Client: A phenylalanine stands out near the N terminus of my target, a tRNA methyltransferase from Parageobacillus caldoxylosilyticus. How does my 63-residue minibinder meet it?

The target sequence is: MNFYQQLVQQKLKTITPEELVSYSHDYNIPLTVEQAKKILHIARTNKINVFDPQERKKWVKELAKITSPQVAKKANELFLKFVNKK

The starting binder is: MSKEEKIKEIEELIEEVKDDKEFVVDFDEENGGKGSSLMKWLYEQLSAIEAELESLLEELKNQ

Predicted structure:
């Protein structure tokens, strides 16, 4: 049982599109509220576990469709550091 | 599970939470964040969990 992972998954369930935009801008990732709504809708519909490598790969592809390959690459690099705590 | 084994498990959980808090503090400095509210929220939640575990540990030691 990892409390860190549970907190992240809990946050993913409750985060608003506006909060996601605010967090992404803190890390210089450009995101619109409309893109954030699509991102959260897909993540919640598919019940994505960002700590599962295969699910994360599928998620990055969806992120690139919603935003761009460049934004998705930057977000994935942060996700890997955040998830692996490196 | 014996009392001593429960205590050891809780102590290991507390150390894991402390390690997670150190990572969270360092994350923004290492990745260009600007004192993000997400990392602050995580730190606060982990601190609350640590306090609950320390309280449980104290109760077990006093049994």
């Amino acid at each position: 049982m990892n409390f860190y992972q549970q907190l992240v998954q809990q946050k993913l369930k409750t985060i608003t599109p506006e909060e996601l935009v605010s967090y992404s801008h803190d890390y210089n990732i450009p995101l619109t509220v409309e893109q954030a709504k699509k991102i959260l809708h897909i993540a919640r519909t598919n019940k994505i576990n960002v700590f599962d490598p295969q699910e994360r790969k599928k998620w990055v592809k969806e992120l690139a469709k919603i935003t761009s390959p460049q934004v998705a690459k930057k977000a994935n690099e942060l996700f890997l550091k955040f998830v692996n705590k490196k | 599970m014996s009392k001593e084994e429960k205590i050891k498990e809780i102590e290991e959980l507390i150390e894991e939470v402390k390690d997670d808090k150190e990572f969270v503090v360092d994350f923004d400095e290492e990745n260009g964040g600007k004192g993000s509210s997400l990392m602050k929220w995580l730190y606060e939640q982990l601190s609350a969990i640590e306090a609950e575990l320390e309280s449980l540990l104290e109760e077990l030691k006093n049994q």

Consultant: That is target Phe3, and the binder's two helices meet it with Leu13, Val17 and Ile49. The site continues across target Tyr4, Leu7 and Phe82 to Tyr23 and Tyr27. All structures and outcomes here are computed, not measured, and may be mistaken. Each candidate is compared with the parent, the best design so far.

Client: The candidate with L38I and Q45W binds about as well as the parent. True or false?

Consultant: False; it is predicted to bind far worse. In the parent's second helix, Leu38 rests against target Lys11 and Tyr23, and Gln45 against target Leu7. The candidate has no reliable pose, so crowding by the bulky tryptophan is only a guess.

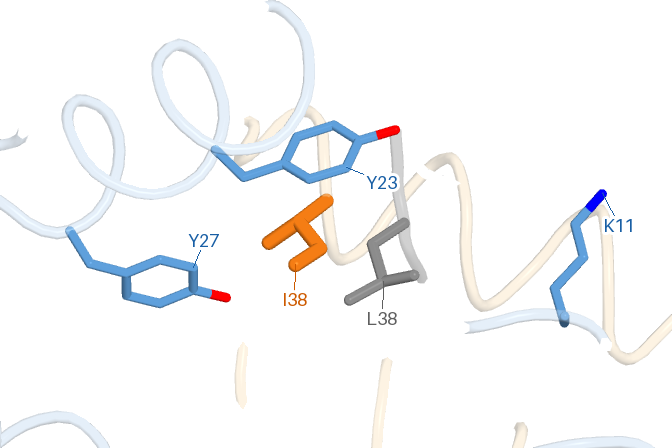
L38I near target Lys11, Tyr23 and Tyr27, with the old side chain gray, the new one orange and target residues blue. The close-ups each come from a single predicted structure, whose polar contacts are dashed; the description keeps to bonds found in a majority of the models.

Client: If we introduce V17L and D20P, should we expect improvement?

Consultant: No, expect a decline. In the parent's first helix, Val17 touches target Phe3, while Asp20 meets target Tyr4 and forms a salt bridge with Lys85. No dependable pose emerges for the candidate. Proline removes that charge and may distort the helix, though either edit could be responsible.

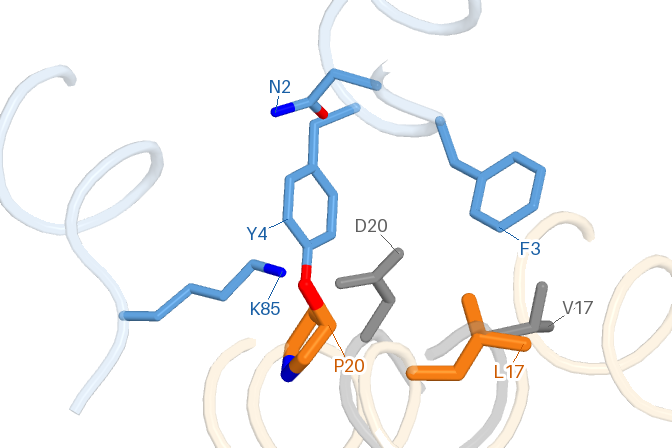
V17L and D20P near target Phe3, Tyr4 and Lys85.

Client: With D20P and F23L, would the binder hold on more firmly?

Consultant: No, far less firmly, as modelled. Binder Phe23, a turn beyond Asp20, lies against target Tyr4, Phe82 and Lys85, and the new contacts are uncertain. Both proline candidates decline, which casts suspicion on proline without isolating it.

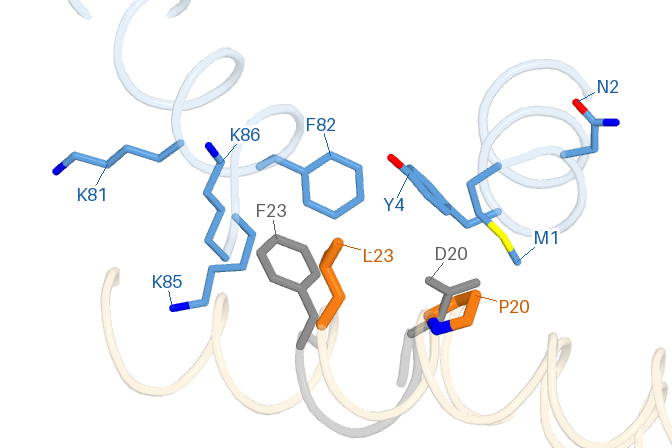
D20P and F23L near target Tyr4, Phe82 and Lys85.

Client: Does the candidate with D20Q and L38Y outperform the parent?

Consultant: No, it is predicted to underperform. Binder Gln20 trades the salt bridge for hydrogen bonds to the backbone of target Met1, Phe3 and Tyr4, and binder Glu16 also bonds to Met1. However, binder Tyr38 keeps target Tyr23 while losing Lys11, and binder Ser36 loses its hydrogen bond to target Tyr27. Those losses may outweigh the gains.

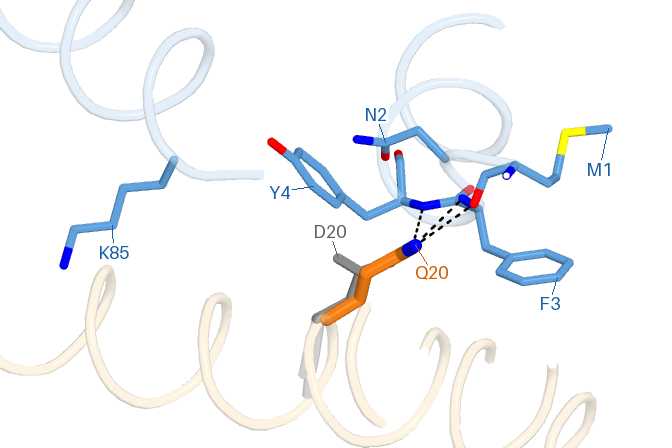
D20Q near target Met1, Phe3, Tyr4 and Lys85.

Client: S36V with L46N leaves binding about equal. True or false?

Consultant: False; computed binding is far worse, with no trustworthy pose. Valine cannot make the hydrogen bond that Ser36, in the binder's loop, offers target Tyr27. Asparagine puts a polar amide where binder Leu46 meets target Leu7. Either change could be costly.

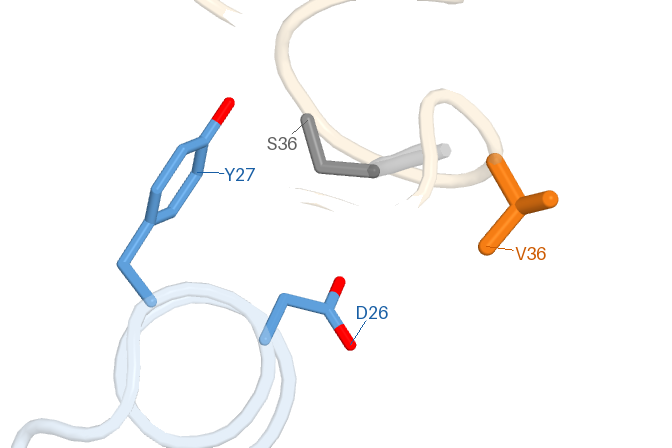
S36V near target Asp26 and Tyr27.

Client: Should we expect a gain from K34A and S37V?

Consultant: No, expect weaker binding. The binder's loop residue Lys34 has no lasting target contact, and Ser37 only grazes target Tyr23 and Asp26. The candidate cannot be placed reliably, and these sparse contacts do not explain the decline.

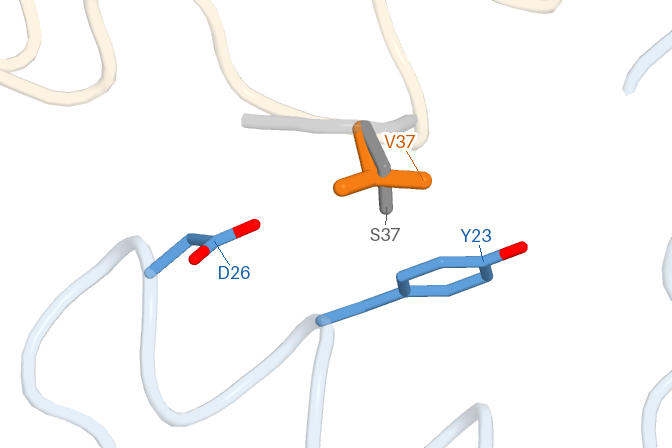
S37V near target Tyr23 and Asp26.

Client: Would L13M with F23L give a firmer hold?

Consultant: Yes, a firmer hold is predicted, and both edits enter the parent. Binder Met13 keeps the contact with target Phe3, while Leu23 keeps target Tyr4, Phe82 and Lys85 and adds Lys86. Binder Asp20 gives up its Lys85 salt bridge but bonds to the backbone of target Phe3 and Tyr4, and binder Glu16 reaches Phe3. The first helix may settle better, even though binder Asp28 loses its bond to target Tyr27 and binder Leu42 leaves target Phe82.

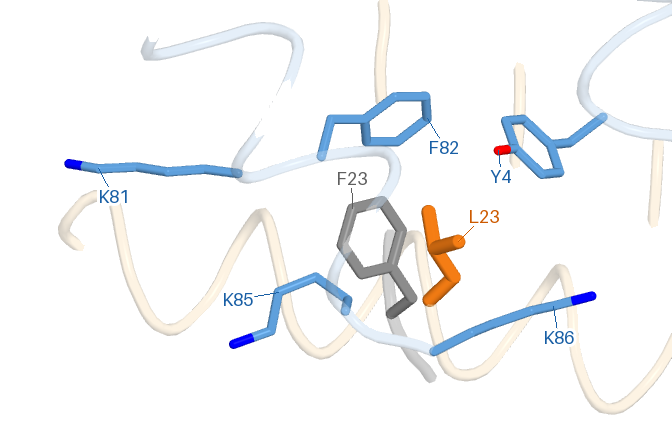
F23L near target Tyr4, Phe82, Lys85 and Lys86.

Client: Does the candidate with D20Q and S37K beat this parent?

Consultant: Yes, it binds better in the prediction, and both edits carry forward. Binder Gln20 drops aspartate's salt bridge to target Lys86 but extends its backbone bonding to Met1. Where serine only brushes the target, binder Lys37 hydrogen-bonds to target Ser22, lies along Tyr23, and engages Asp26 through both its charge and its backbone. Since D20Q also appears in the weaker L38Y candidate, tyrosine may be the liability there, although the parents differ.

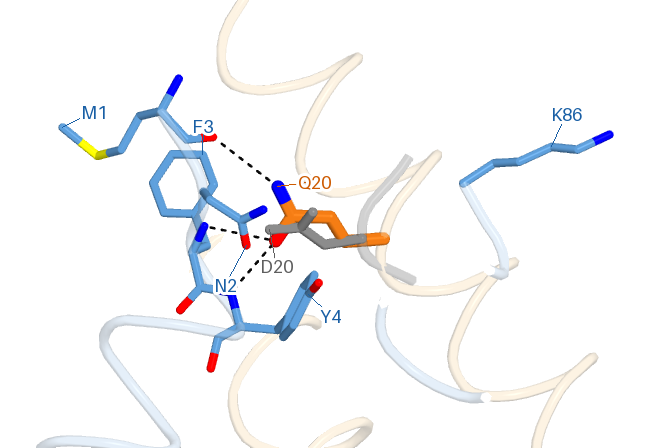
D20Q near target Met1, Phe3, Tyr4 and Lys86.

Client: Q20K with L46I binds about as well as the parent. True or false?

Consultant: False; modelled binding is worse. Binder Lys20 touches target Phe3 but loses glutamine's backbone bonds, plausibly because an amide both donates and accepts hydrogen bonds, whereas lysine only donates. Binder Ile46 keeps target Phe3 but loses Leu7, and binder Met13 and Ile49 come away from Phe3.

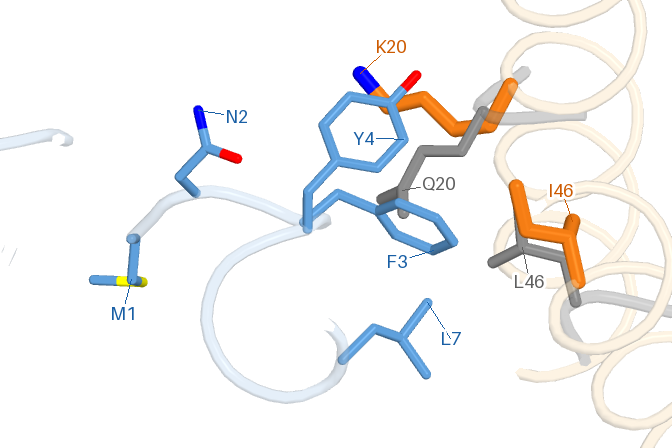
Q20K and L46I near target Met1, Phe3, Tyr4 and Leu7.

Client: If we introduce V24S and L46G, should binding improve?

Consultant: No, expect a steep decline. Binder position 24 shifts from target Phe82 to Tyr4, and Gly46 has no side chain to cover target Phe3 and Leu7. Lost nonpolar packing, and glycine's tendency to loosen helices, probably outweigh the contacts gained elsewhere.

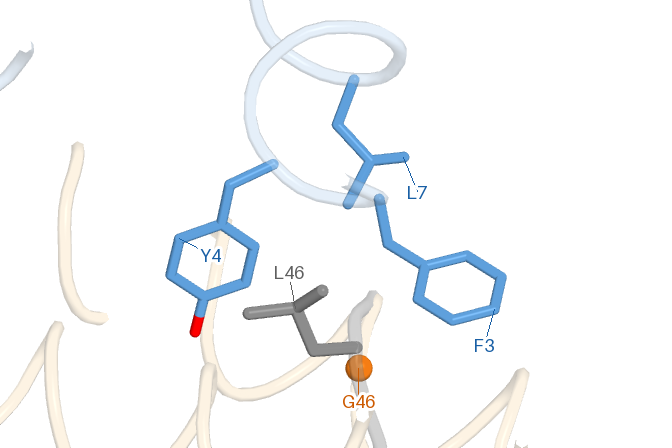
L46G near target Phe3, Tyr4 and Leu7.

Client: Would the binder grip more tightly with N31L and W41D?

Consultant: No, far less tightly by prediction, and its pose is uncertain. Binder Asn31 only skims target Tyr27 and Leu78, but Trp41 covers target Leu7 and Lys11. Replacing that broad ring with a small charged group seems the likelier cause.

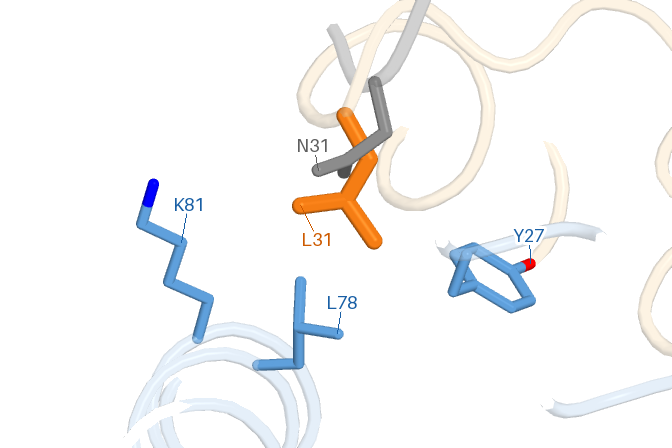
N31L near target Tyr27, Leu78 and Lys81.

Client: Does Q45E with I49V outperform the parent?

Consultant: Yes, it is computed to bind better and becomes the parent. Binder Glu45 touches target Leu7 as glutamine does, the smaller Val49 keeps target Phe3 but leaves Leu7, and binder Glu16 regains Phe3. Glutamate might suit this lysine-rich target, but no new salt bridge appears, so the contacts leave the gain largely unexplained.

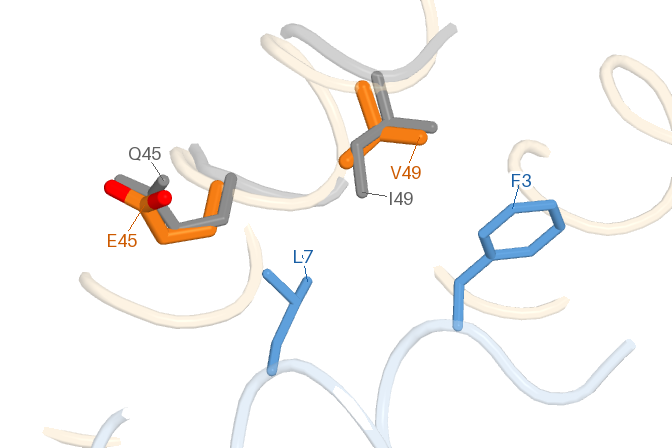
Q45E and I49V near target Phe3 and Leu7.

Client: E16D with S47A binds about as well as the parent. True or false?

Consultant: True, as predicted, so the parent stays. The shorter binder Asp16 keeps the bond to the backbone of target Met1 while losing Phe3, suggesting that this ring contact is dispensable. Binder position 47 has no persistent target contact with either side chain.

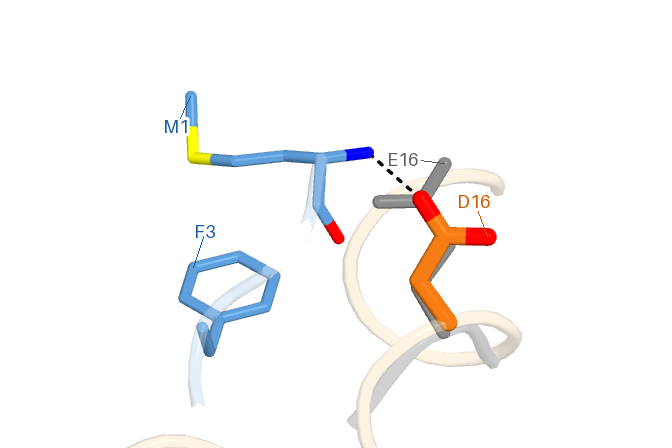
E16D near target Met1 and Phe3.

Client: Should we expect improvement from S36A and M39F?

Consultant: No, expect a large drop. Binder Ala36 touches target Asp26 and Tyr27 but lacks the hydroxyl that bonds to Tyr27. Binder Phe39 keeps methionine's contact with target Phe82 and adds Tyr27, while binder Phe27 loses that tyrosine. The missing bond, an intruding ring, or both may be responsible.

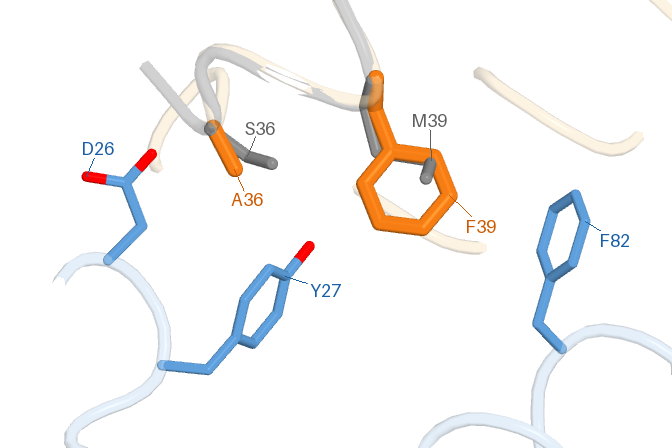
S36A and M39F near target Asp26, Tyr27 and Phe82.

Client: Would N31A with K37M hold the target more firmly?

Consultant: No, the predicted hold is far weaker. Binder Met37 keeps target Tyr23 and the backbone bond to Asp26, but loses the salt bridge and the bond to target Ser22, which points to a role for lysine's charged tip. Binder Ala31 settles against target Tyr27 and binder Val24 leaves target Phe82, so other changes may contribute.

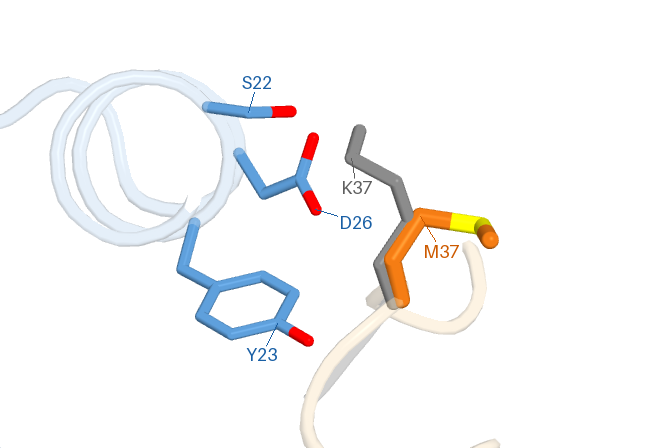
K37M near target Ser22, Tyr23 and Asp26.

Client: Does the candidate with E16G and L53H do better than the parent?

Consultant: No, it is modelled to bind worse. Binder His53 meets target Phe3 more fully than leucine does, but Gly16 loses both Phe3 and the bond to target Met1. Given that the Asp16 candidate holds level, that bond or helix stability may be what matters.

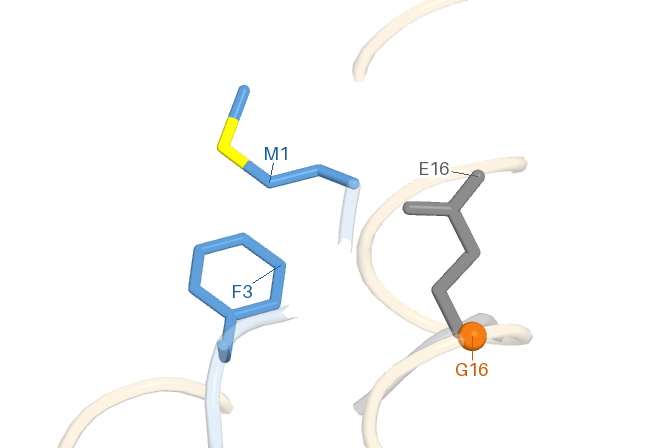
E16G near target Met1 and Phe3.

Client: Q20L with M39Y leaves binding about equal. True or false?

Consultant: False; predicted binding is far worse, and no convincing pose emerges. Leucine cannot make binder Gln20's bonds to the target backbone, and tyrosine puts a bulky ring where binder Met39 meets target Phe82. Both candidates with a ring at position 39 fall sharply, though neither isolates it.

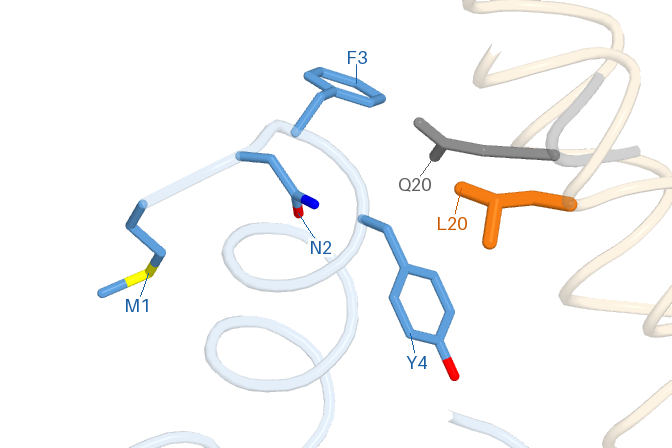
Q20L near target Met1, Asn2, Phe3 and Tyr4.

Client: Which design comes out best overall?

Consultant: The one carrying L13M, D20Q, F23L, S37K, Q45E and I49V. It is predicted to bind far better than the start, with a confidently modelled interface.

Its sequence is: MSKEEKIKEIEEMIEEVKDQKELVVDFDEENGGKGSKLMKWLYEELSAVEAELESLLEELKNQ

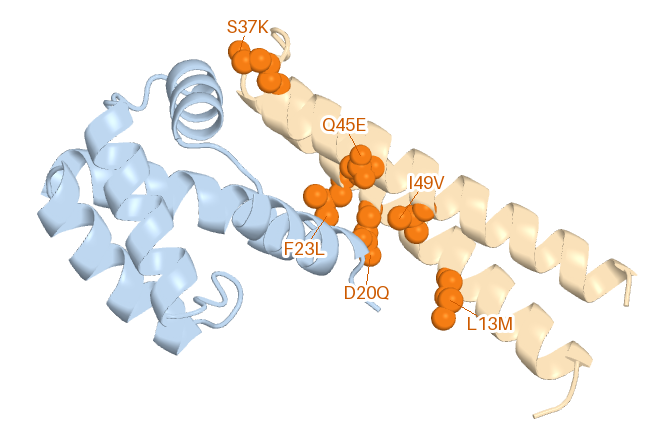
The whole final complex, with the target pale blue, the binder pale orange and side chains that differ from the start as orange spheres.

Client: What does this target want from a binder?

Consultant: The predictions favor a nonpolar centre with polar anchors at either end. Binder Met13, Val17, Leu46 and Val49 surround target Phe3; binder Trp41, Leu42, Glu45 and Leu46 cover target Leu7; and binder Leu23, Val24, Phe27 and Met39 meet target Phe82.

At one end, they favor an amide at binder position 20 and an acid at 16 for the target's N-terminal backbone. At the other, they favor a small hydroxyl at binder position 36 for target Tyr27, and lysine at 37 for target Ser22 and Asp26.

They argue against proline or glycine in the binder's contacting helices, rings at 39, small or polar replacements at 41 and 46, and nonpolar replacements for the anchors. Because the edits come in pairs, each single-position preference remains an inference.